The target was a Ppx/GppA phosphatase domain-containing protein from Betaproteobacteria, and the sequence used may represent one domain of it.

Target sequence: MPVSLDDERLRRDYATRQAETGAPVTVLQIGAEQTRIASGHGPVPDAVLALDIGTRRTAAAHFRHEPPTADELENAIMTVEDALAPARARIVAGSALFCSDAMVRELAQLAGLPDRPAVSLSREAIERLFDRLGRVALGRPAALEGLPARNDLATTLLILREFSHHMDFAAVRI

Starting design, a minibinder of 72 residues: MLSREEREEEALEAIRFLLFLFRQKVRDIRSEIREAAEAGSGEEVAALLREMEEEREALEAQIRRVLEEARQ

A model of the two together, with the target as the first chain:
Amino acid sequence: MPVSLDDERLRRDYATRQAETGAPVTVLQIGAEQTRIASGHGPVPDAVLALDIGTRRTAAAHFRHEPPTADELENAIMTVEDALAPARARIVAGSALFCSDAMVRELAQLAGLPDRPAVSLSREAIERLFDRLGRVALGRPAALEGLPARNDLATTLLILREFSHHMDFAAVRI
Amino acid sequence: MLSREEREEEALEAIRFLLFLFRQKVRDIRSEIREAAEAGSGEEVAALLREMEEEREALEAQIRRVLEEARQ
Repeated sequence: MPVSLDDERLRRDYATRQAETGAPVTVLQIGAEQTRIASGHGPVPDAVLALDIGTRRTAAAHFRHEPPTADELENAIMTVEDALAPARARIVAGSALFCSDAMVRELAQLAGLPDRPAVSLSREAIERLFDRLGRVALGRPAALEGLPARNDLATTLLILREFSHHMDFAAVRI
Repeated sequence: MLSREEREEEALEAIRFLLFLFRQKVRDIRSEIREAAEAGSGEEVAALLREMEEEREALEAQIRRVLEEARQ
């Protein structure tokens, strides 16, 4: 398959983060139609992956409501988990995780992090965001949880949560 | 001040949320068990099974607390 512009952007982002860190890194990009991952020890990634989960694709497949219902969330989680399972072996253990996606920055602000460069969103903060989304999905008004009622944001959170858990990342640098 | 019916509705909402969270934790632990078993790590599998039992016990305690508070 020909190299896409998204693959080129991913590899460039990876090279930048690896050069800044001087240690193994993993770069995550959660797109509308695909989630892309580059992971490696040196200036060229050891692995580059494109998974068929994304903010628009996954929401369209599973969510008939906005915000989604709890059953819809659980079905989407299963799809995300299944897509991530074969990727685990390709992720460098102990690498630093980076994700600069605009919606992930939005999630960081919703978690209470300052609006500045180089913030770190912990797995614990991601889990607290997921708890708030779960309450909304069970019927609590989104405004009471301080969450936008947007399915693309919910899907971004689901993918980020499942990725952080399954690949064993304590935090994501934004 | 909440009526009895309102307290019962809040308790049910709380229990539904606790069950939702428990299902997610169980799914995560089952995935970790699968991976540990494929790697041949019986010690890790045993630790994960204990974690699952701890989560079940925590859920039961939380549900009892919710039900007790609803009676008051």

Every structure and every change in binding described here was predicted by computation, and none was measured.

The site was a largely helical surface with a nonpolar patch set among charged residues, and the binder met it with helix 1. Binder F20 lay against target A70, E74, F130, G134 and L138, while binder F17 covered target D131, G134, R135 and L138. Farther along the helix, the contacts became more polar. Binder R23 formed a salt bridge with target E74, binder Q24 hydrogen-bonded to the same glutamate, and binder R27 rested on target M78 and E81. Binder D28 paired with target R161, close to the like charges of target E81 and E162. Beyond it, binder E32 hydrogen-bonded to target H165, and binder E35 paired with target R88.

Each candidate carried one mutation made on the baseline, meaning the best design up to that point.

## Candidate 1: R to V at position 27

Binder R27, which leaned on target M78 and E81, was shortened to valine. The candidate was expected to bind about as well as the starting design, which remained the baseline. Valine made no lasting contact, and the binder adopted a different pose. That shift made it hard to judge how much the arginine itself had contributed.

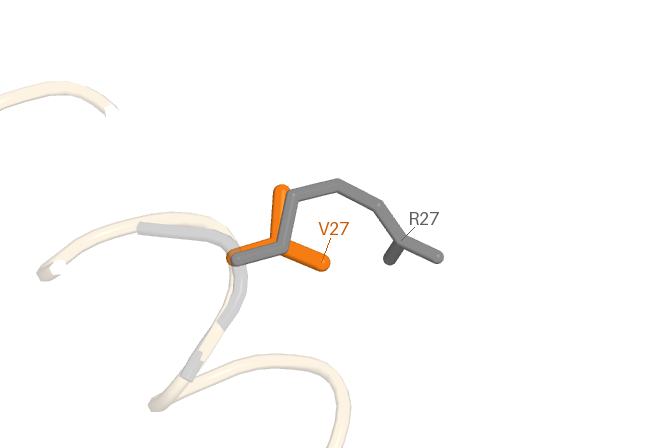
R to V at position 27, with the old binder overlaid on the new pose, the old side chain gray and the new one orange; target residues, blue in other close-ups, are too distant to appear. Each close-up shows one of several predicted models, with close polar atoms joined by dashes; the description keeps to bonds found in a majority of the models.

## Candidate 2: E to Y at position 35

Tyrosine replaced binder E35, which lay against target R88 and formed a salt bridge with it. The result was expected to be a stronger binder and became the baseline. Y35 kept the contact with target R88 and hydrogen-bonded to target H166, while binder S31 gained a hydrogen bond to target E81. A larger side chain lying along the arginine may have been worth more than the charge pair, since exposed salt bridges compete with water.

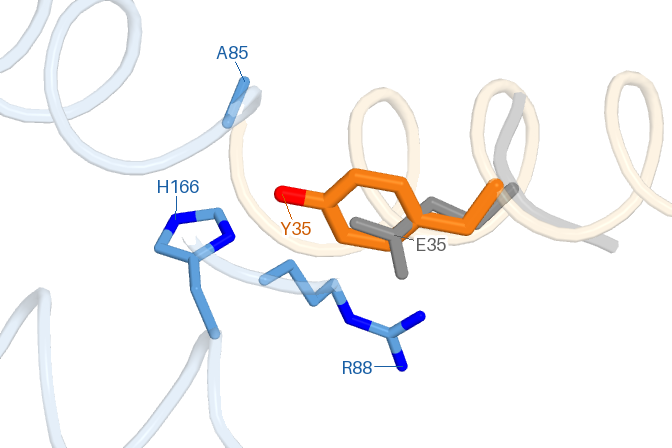
E to Y at position 35, beside target A85, R88 and H166.

## Candidate 3: E to F at position 13

Binder E13, early in helix 1, had no regular partner on the target and was changed to phenylalanine. Stronger binding was predicted, so F13 joined Y35 in the baseline. The ring reached target R135, L138 and R140, and binder F20 gained a contact with target L73. Leucine and the hydrocarbon stems of arginines make good neighbors for an aromatic ring, so the mutation probably extended the buried surface.

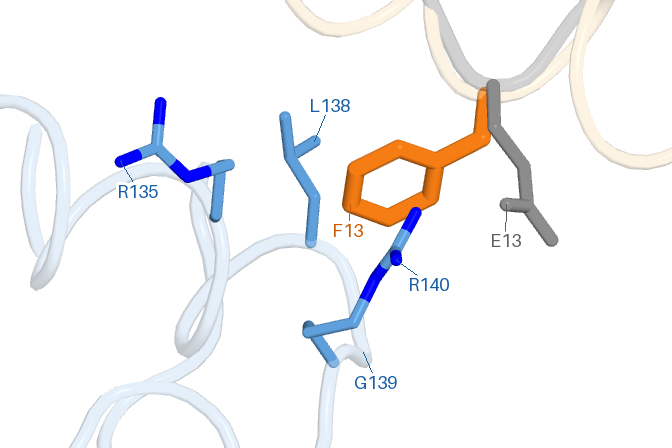
E to F at position 13, with target R135, L138, G139 and R140.

## Candidate 4: F to V at position 20

In the baseline, binder F20 touched target L73, E74, F130, G134 and L138. With valine in its place, the design was expected to be a far weaker binder, and F20 was retained. Valine reached only target L138. Other contacts rearranged, with losses that included the hydrogen bond from binder Q24 to target E74. The small side chain probably left much of the nonpolar patch uncovered.

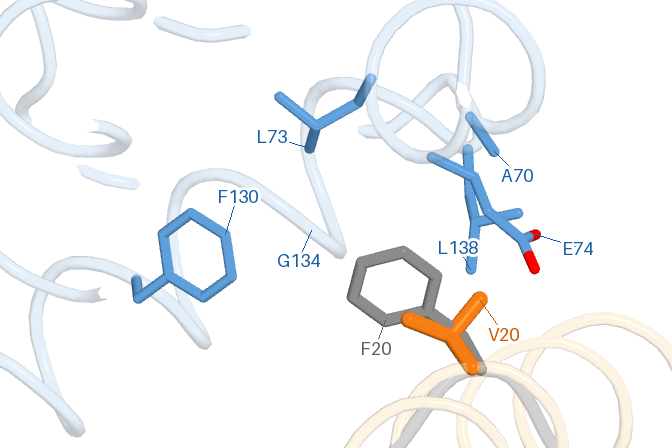
F to V at position 20, with target A70, L73, E74, F130, G134 and L138.

## Candidate 5: F to V at position 13

Valine was next substituted for binder F13, whose ring lay across target R135, L138 and R140. Predicted binding was far weaker, and the mutation was discarded. V13 had no persistent contact with the target. Nonpolar character alone was apparently insufficient in a side chain too short to span the gap, and valine's modest helix propensity may have added to the cost.

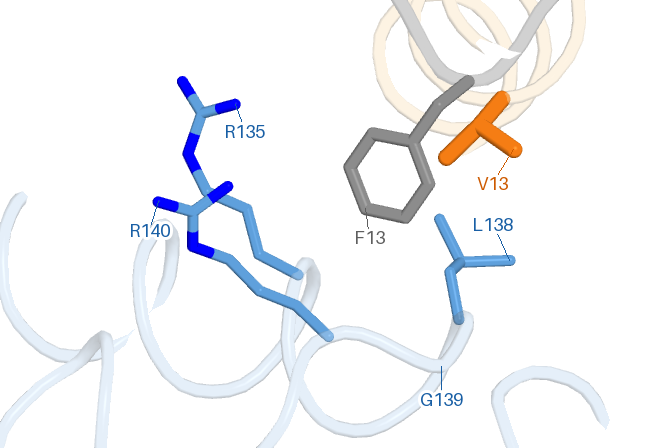
F to V at position 13, shown with target R135, L138, G139 and R140.

## Candidate 6: F to M at position 13

The same ring, with its contacts to target R135, L138 and R140, was exchanged for methionine. This candidate was expected to be a weaker binder, so F13 stayed. Methionine reached target L138 but neither arginine, and binder F20 lost touch with target L73. The penalty was milder than with valine, suggesting that a long, flexible chain supplied part of the packing that the broad ring provided.

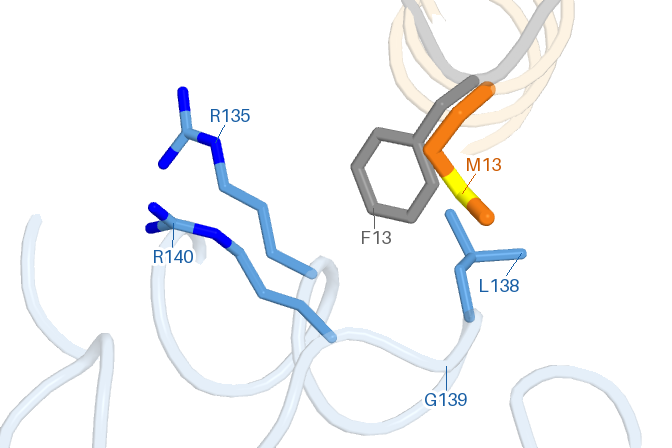
F to M at position 13, near target R135, L138, G139 and R140.

## Candidate 7: Q to I at position 24

Binder Q24, which hydrogen-bonded to target E74 and touched target F130, became isoleucine. Expected binding was essentially unchanged, and the baseline kept glutamine. I24 nestled against target E74, I77 and F130, while several contacts farther along the helix shifted. Added nonpolar packing may have offset the lost hydrogen bond at this border between oily and charged surface.

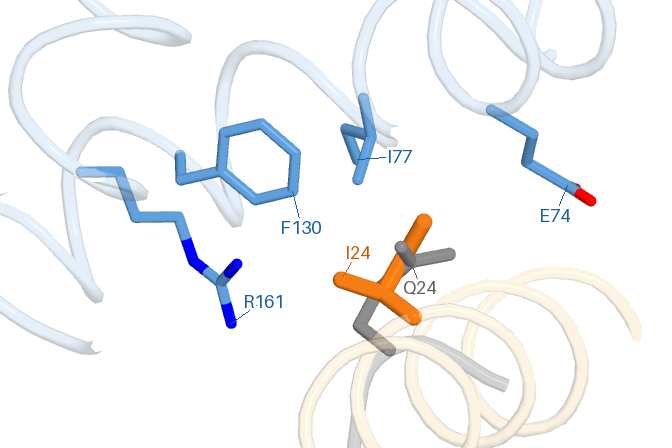
Q to I at position 24, among target E74, I77, F130 and R161.

## Candidate 8: E to G at position 57

Glycine replaced binder E57, a helix 2 residue without stable target contacts. The candidate was expected to be neither a stronger nor a weaker binder and was set aside. G57 also stayed clear of the target, although binder R27 gained a salt bridge to target E74 and binder Q24 lost contact with target F130. Distance from the interface probably explained the tolerance, even though glycine tends to destabilize helices.

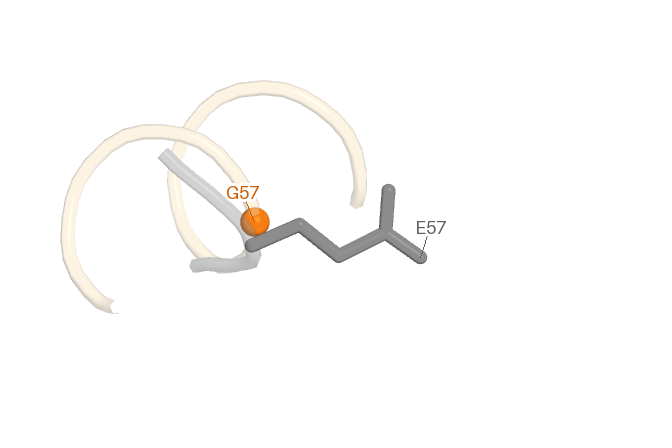
E to G at position 57, with no target residue near enough to be shown.

## Candidate 9: E to I at position 10

Binder E10 sat about a helical turn before F13 and made no consistent contact with the target. Changing it to isoleucine left predicted binding about the same, and the baseline stood. I10 found no partner either. Binder F13 lost its contact with target R140, while binder R27 and E32 gained salt bridges to target E74 and R88, respectively. Position 10 seemed to lie just outside the useful packing surface.

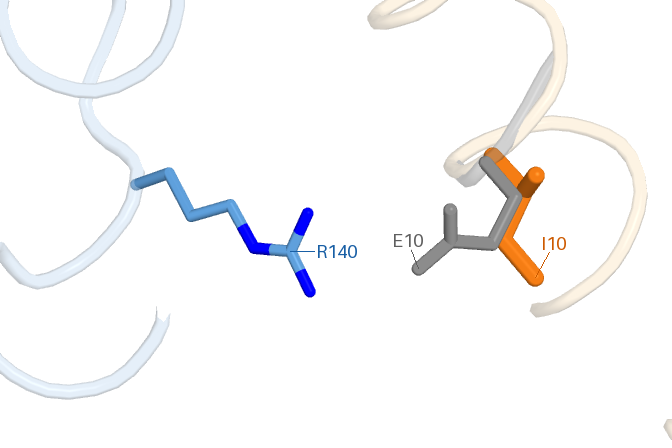
E to I at position 10, shown with target R140.

## Candidate 10: E to A at position 10

The same unengaged glutamate was trimmed to alanine. Comparable binding was expected, and the mutation was not adopted. A10 remained out of contact, and elsewhere binder R27 paired with target E74 while binder F13 and Q24 slipped from target R140 and F130, respectively. Losing most of the side chain without penalty suggested that the glutamate contributed little to the interface.

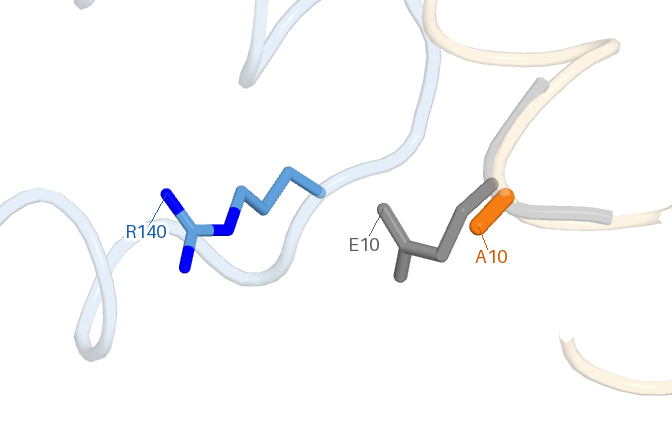
E to A at position 10, with target R140 in view.

## Candidate 11: Y to F at position 35

Binder Y35 rested on target R88 and hydrogen-bonded to target H166, and mutation to phenylalanine removed its hydroxyl group. The design was expected to be a similarly strong binder, leaving tyrosine in the baseline. F35 lay against target A85 and R88, and binder E32 gained a salt bridge to that arginine. The hydrogen bond therefore appeared dispensable, or at least replaceable by nearby contacts.

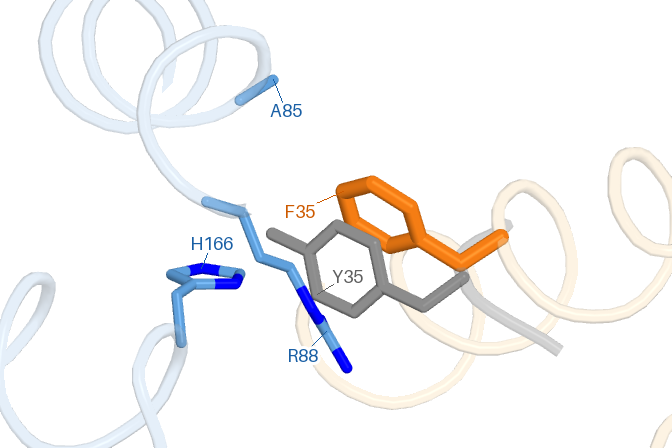
Y to F at position 35, next to target A85, R88 and H166.

## Candidate 12: L to F at position 21

Binder L21, which only grazed target D131, was enlarged to phenylalanine. A weaker binder was predicted, and the mutation was dropped. The ring pressed against target D131, while binder F20 lost its contact with target L73 and binder Q24 its contact with target F130. A bulky nonpolar group may have screened the aspartate from water without offering its charge a partner.

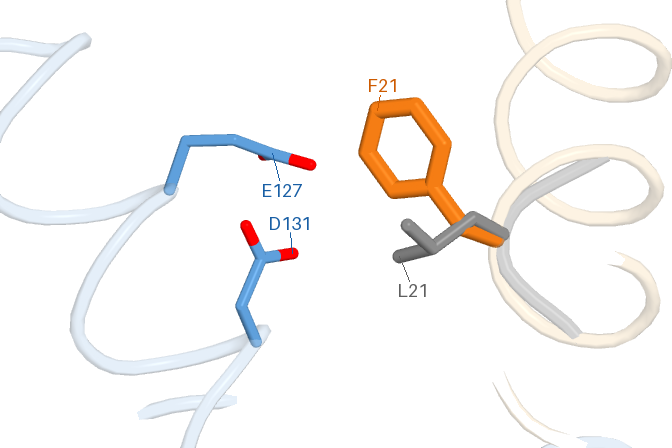
L to F at position 21, beside target E127 and D131.

## Candidate 13: Y to R at position 35

Arginine took the place of binder Y35, the neighbor of target R88 and H166. Little change in binding was expected, and Y35 was kept. R35 lay along target R88 despite their like charges, and binder D28 gained a hydrogen bond to target H165. Tyrosine, phenylalanine and arginine fared alike, which suggested that a large contact surface mattered more here than complementary charge.

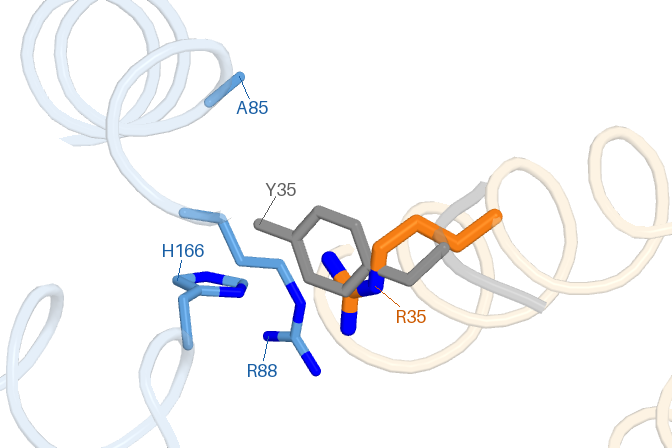
Y to R at position 35, with target A85, R88 and H166.

## Candidate 14: E to Q at position 10

Binder E10, still without a firm target contact, was converted to glutamine, which has a similar shape but no charge. The candidate was expected to bind on a par with the baseline and was not carried forward. Q10 did not engage the target, and the other contacts held. Together with isoleucine and alanine, this implied that neither charge nor size mattered much here.

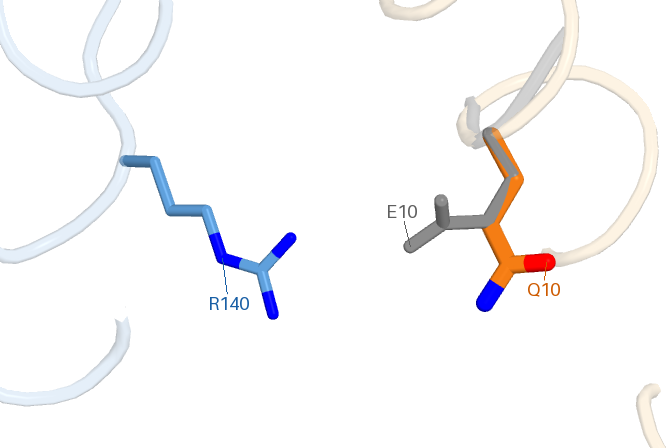
E to Q at position 10, drawn with target R140.

## Candidate 15: F to N at position 20

Asparagine replaced binder F20, the ring seated among target L73, E74, F130, G134 and L138. This design was expected to be a far weaker binder and was rejected. It could not be placed reliably on the target, so no new contacts could be assigned. Since nonpolar valine and polar asparagine both fared badly, the likely common cause was loss of the large ring.

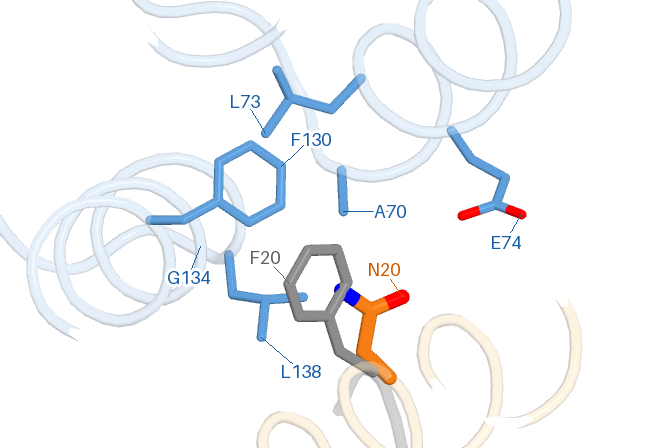
F to N at position 20, shown with target A70, L73, E74, F130, G134 and L138.

## Candidate 16: L to R at position 21

Binder L21, in marginal contact with target D131, was changed to arginine. The candidate was expected to be a stronger binder and became the baseline. R21 formed a salt bridge with target D131, and binder R27 gained another with target E74. Binder F20 and Q24 lost their respective contacts with target L73 and F130, just as they had with phenylalanine at position 21. Those shared losses could not explain the opposite outcomes, which more likely reflected how well each side chain suited the aspartate's negative charge.

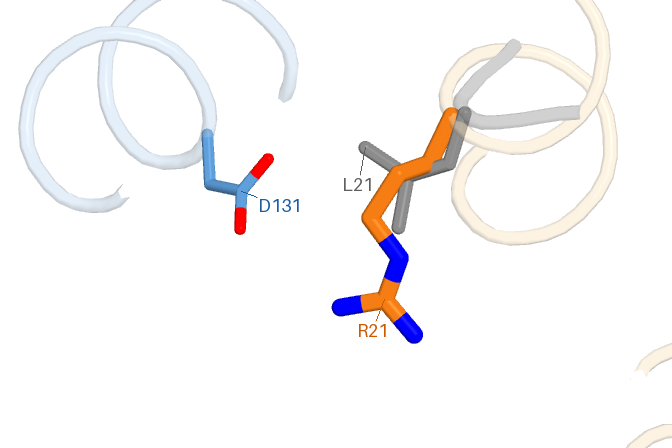
L to R at position 21, alongside target D131.

## Candidate 17: Q to R at position 72

Binder Q72, in a loop at the C terminus, had no sustained contact with the target and was mutated to arginine. Predicted binding stayed about level, and the baseline was unchanged. R72 was no more engaged than the glutamine, so the added positive charge presumably had no target partner within reach.

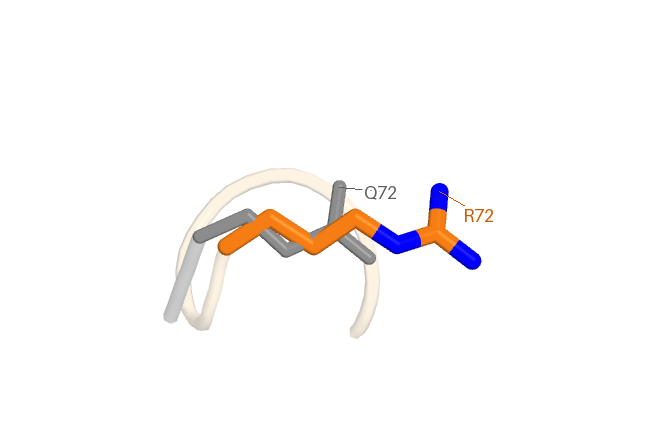
Q to R at position 72, too far from the target for any of its residues to appear.

## The final design

Candidate 16 was the best design overall. It carried E to F at position 13, L to R at position 21 and E to Y at position 35. Its interface was modelled with confidence, and it was expected to be a far stronger binder than the starting design.

Final sequence: MLSREEREEEALFAIRFLLFRFRQKVRDIRSEIRYAAEAGSGEEVAALLREMEEEREALEAQIRRVLEEARQ

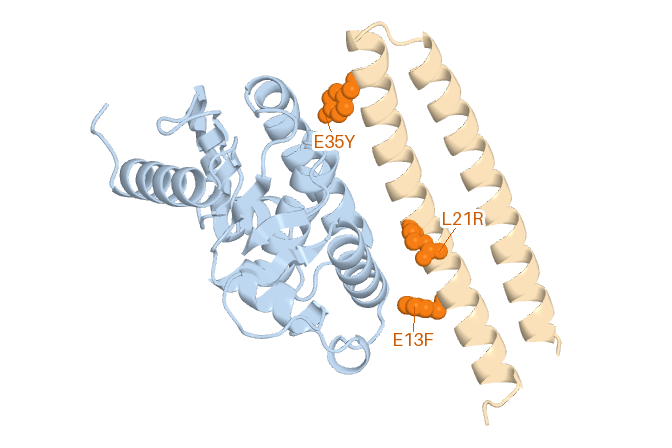
The whole final complex, with the target pale blue, the binder pale orange and the side chains that differ from the start as orange spheres.

## What the predictions favored

The predictions favored a helix that laid large aromatic side chains around target L138. Binder F20 covered the patch at target F130 and G134, and binder F13 extended the packing to target R135 and R140. Binder F17 and R16 also touched target L138, although neither was tested by mutation.

Around this core, the preferred residue at binder position 21 was arginine, facing target D131. Position 35 did best with a large side chain against target R88, whether tyrosine, phenylalanine or arginine. Binder R23, Q24, R27, D28, S31 and E32 met the polar stretch formed by target E74, E81, R161 and H165. Of these binder positions, only 24 and 27 were varied, and each tolerated a nonpolar replacement.

The predictions argued against smaller, nonaromatic residues at binder positions 13 and 20, phenylalanine at position 21, and a return to glutamate at position 35. They offered no gain from the mutations at positions 10, 57 and 72, which lay outside the contact surface.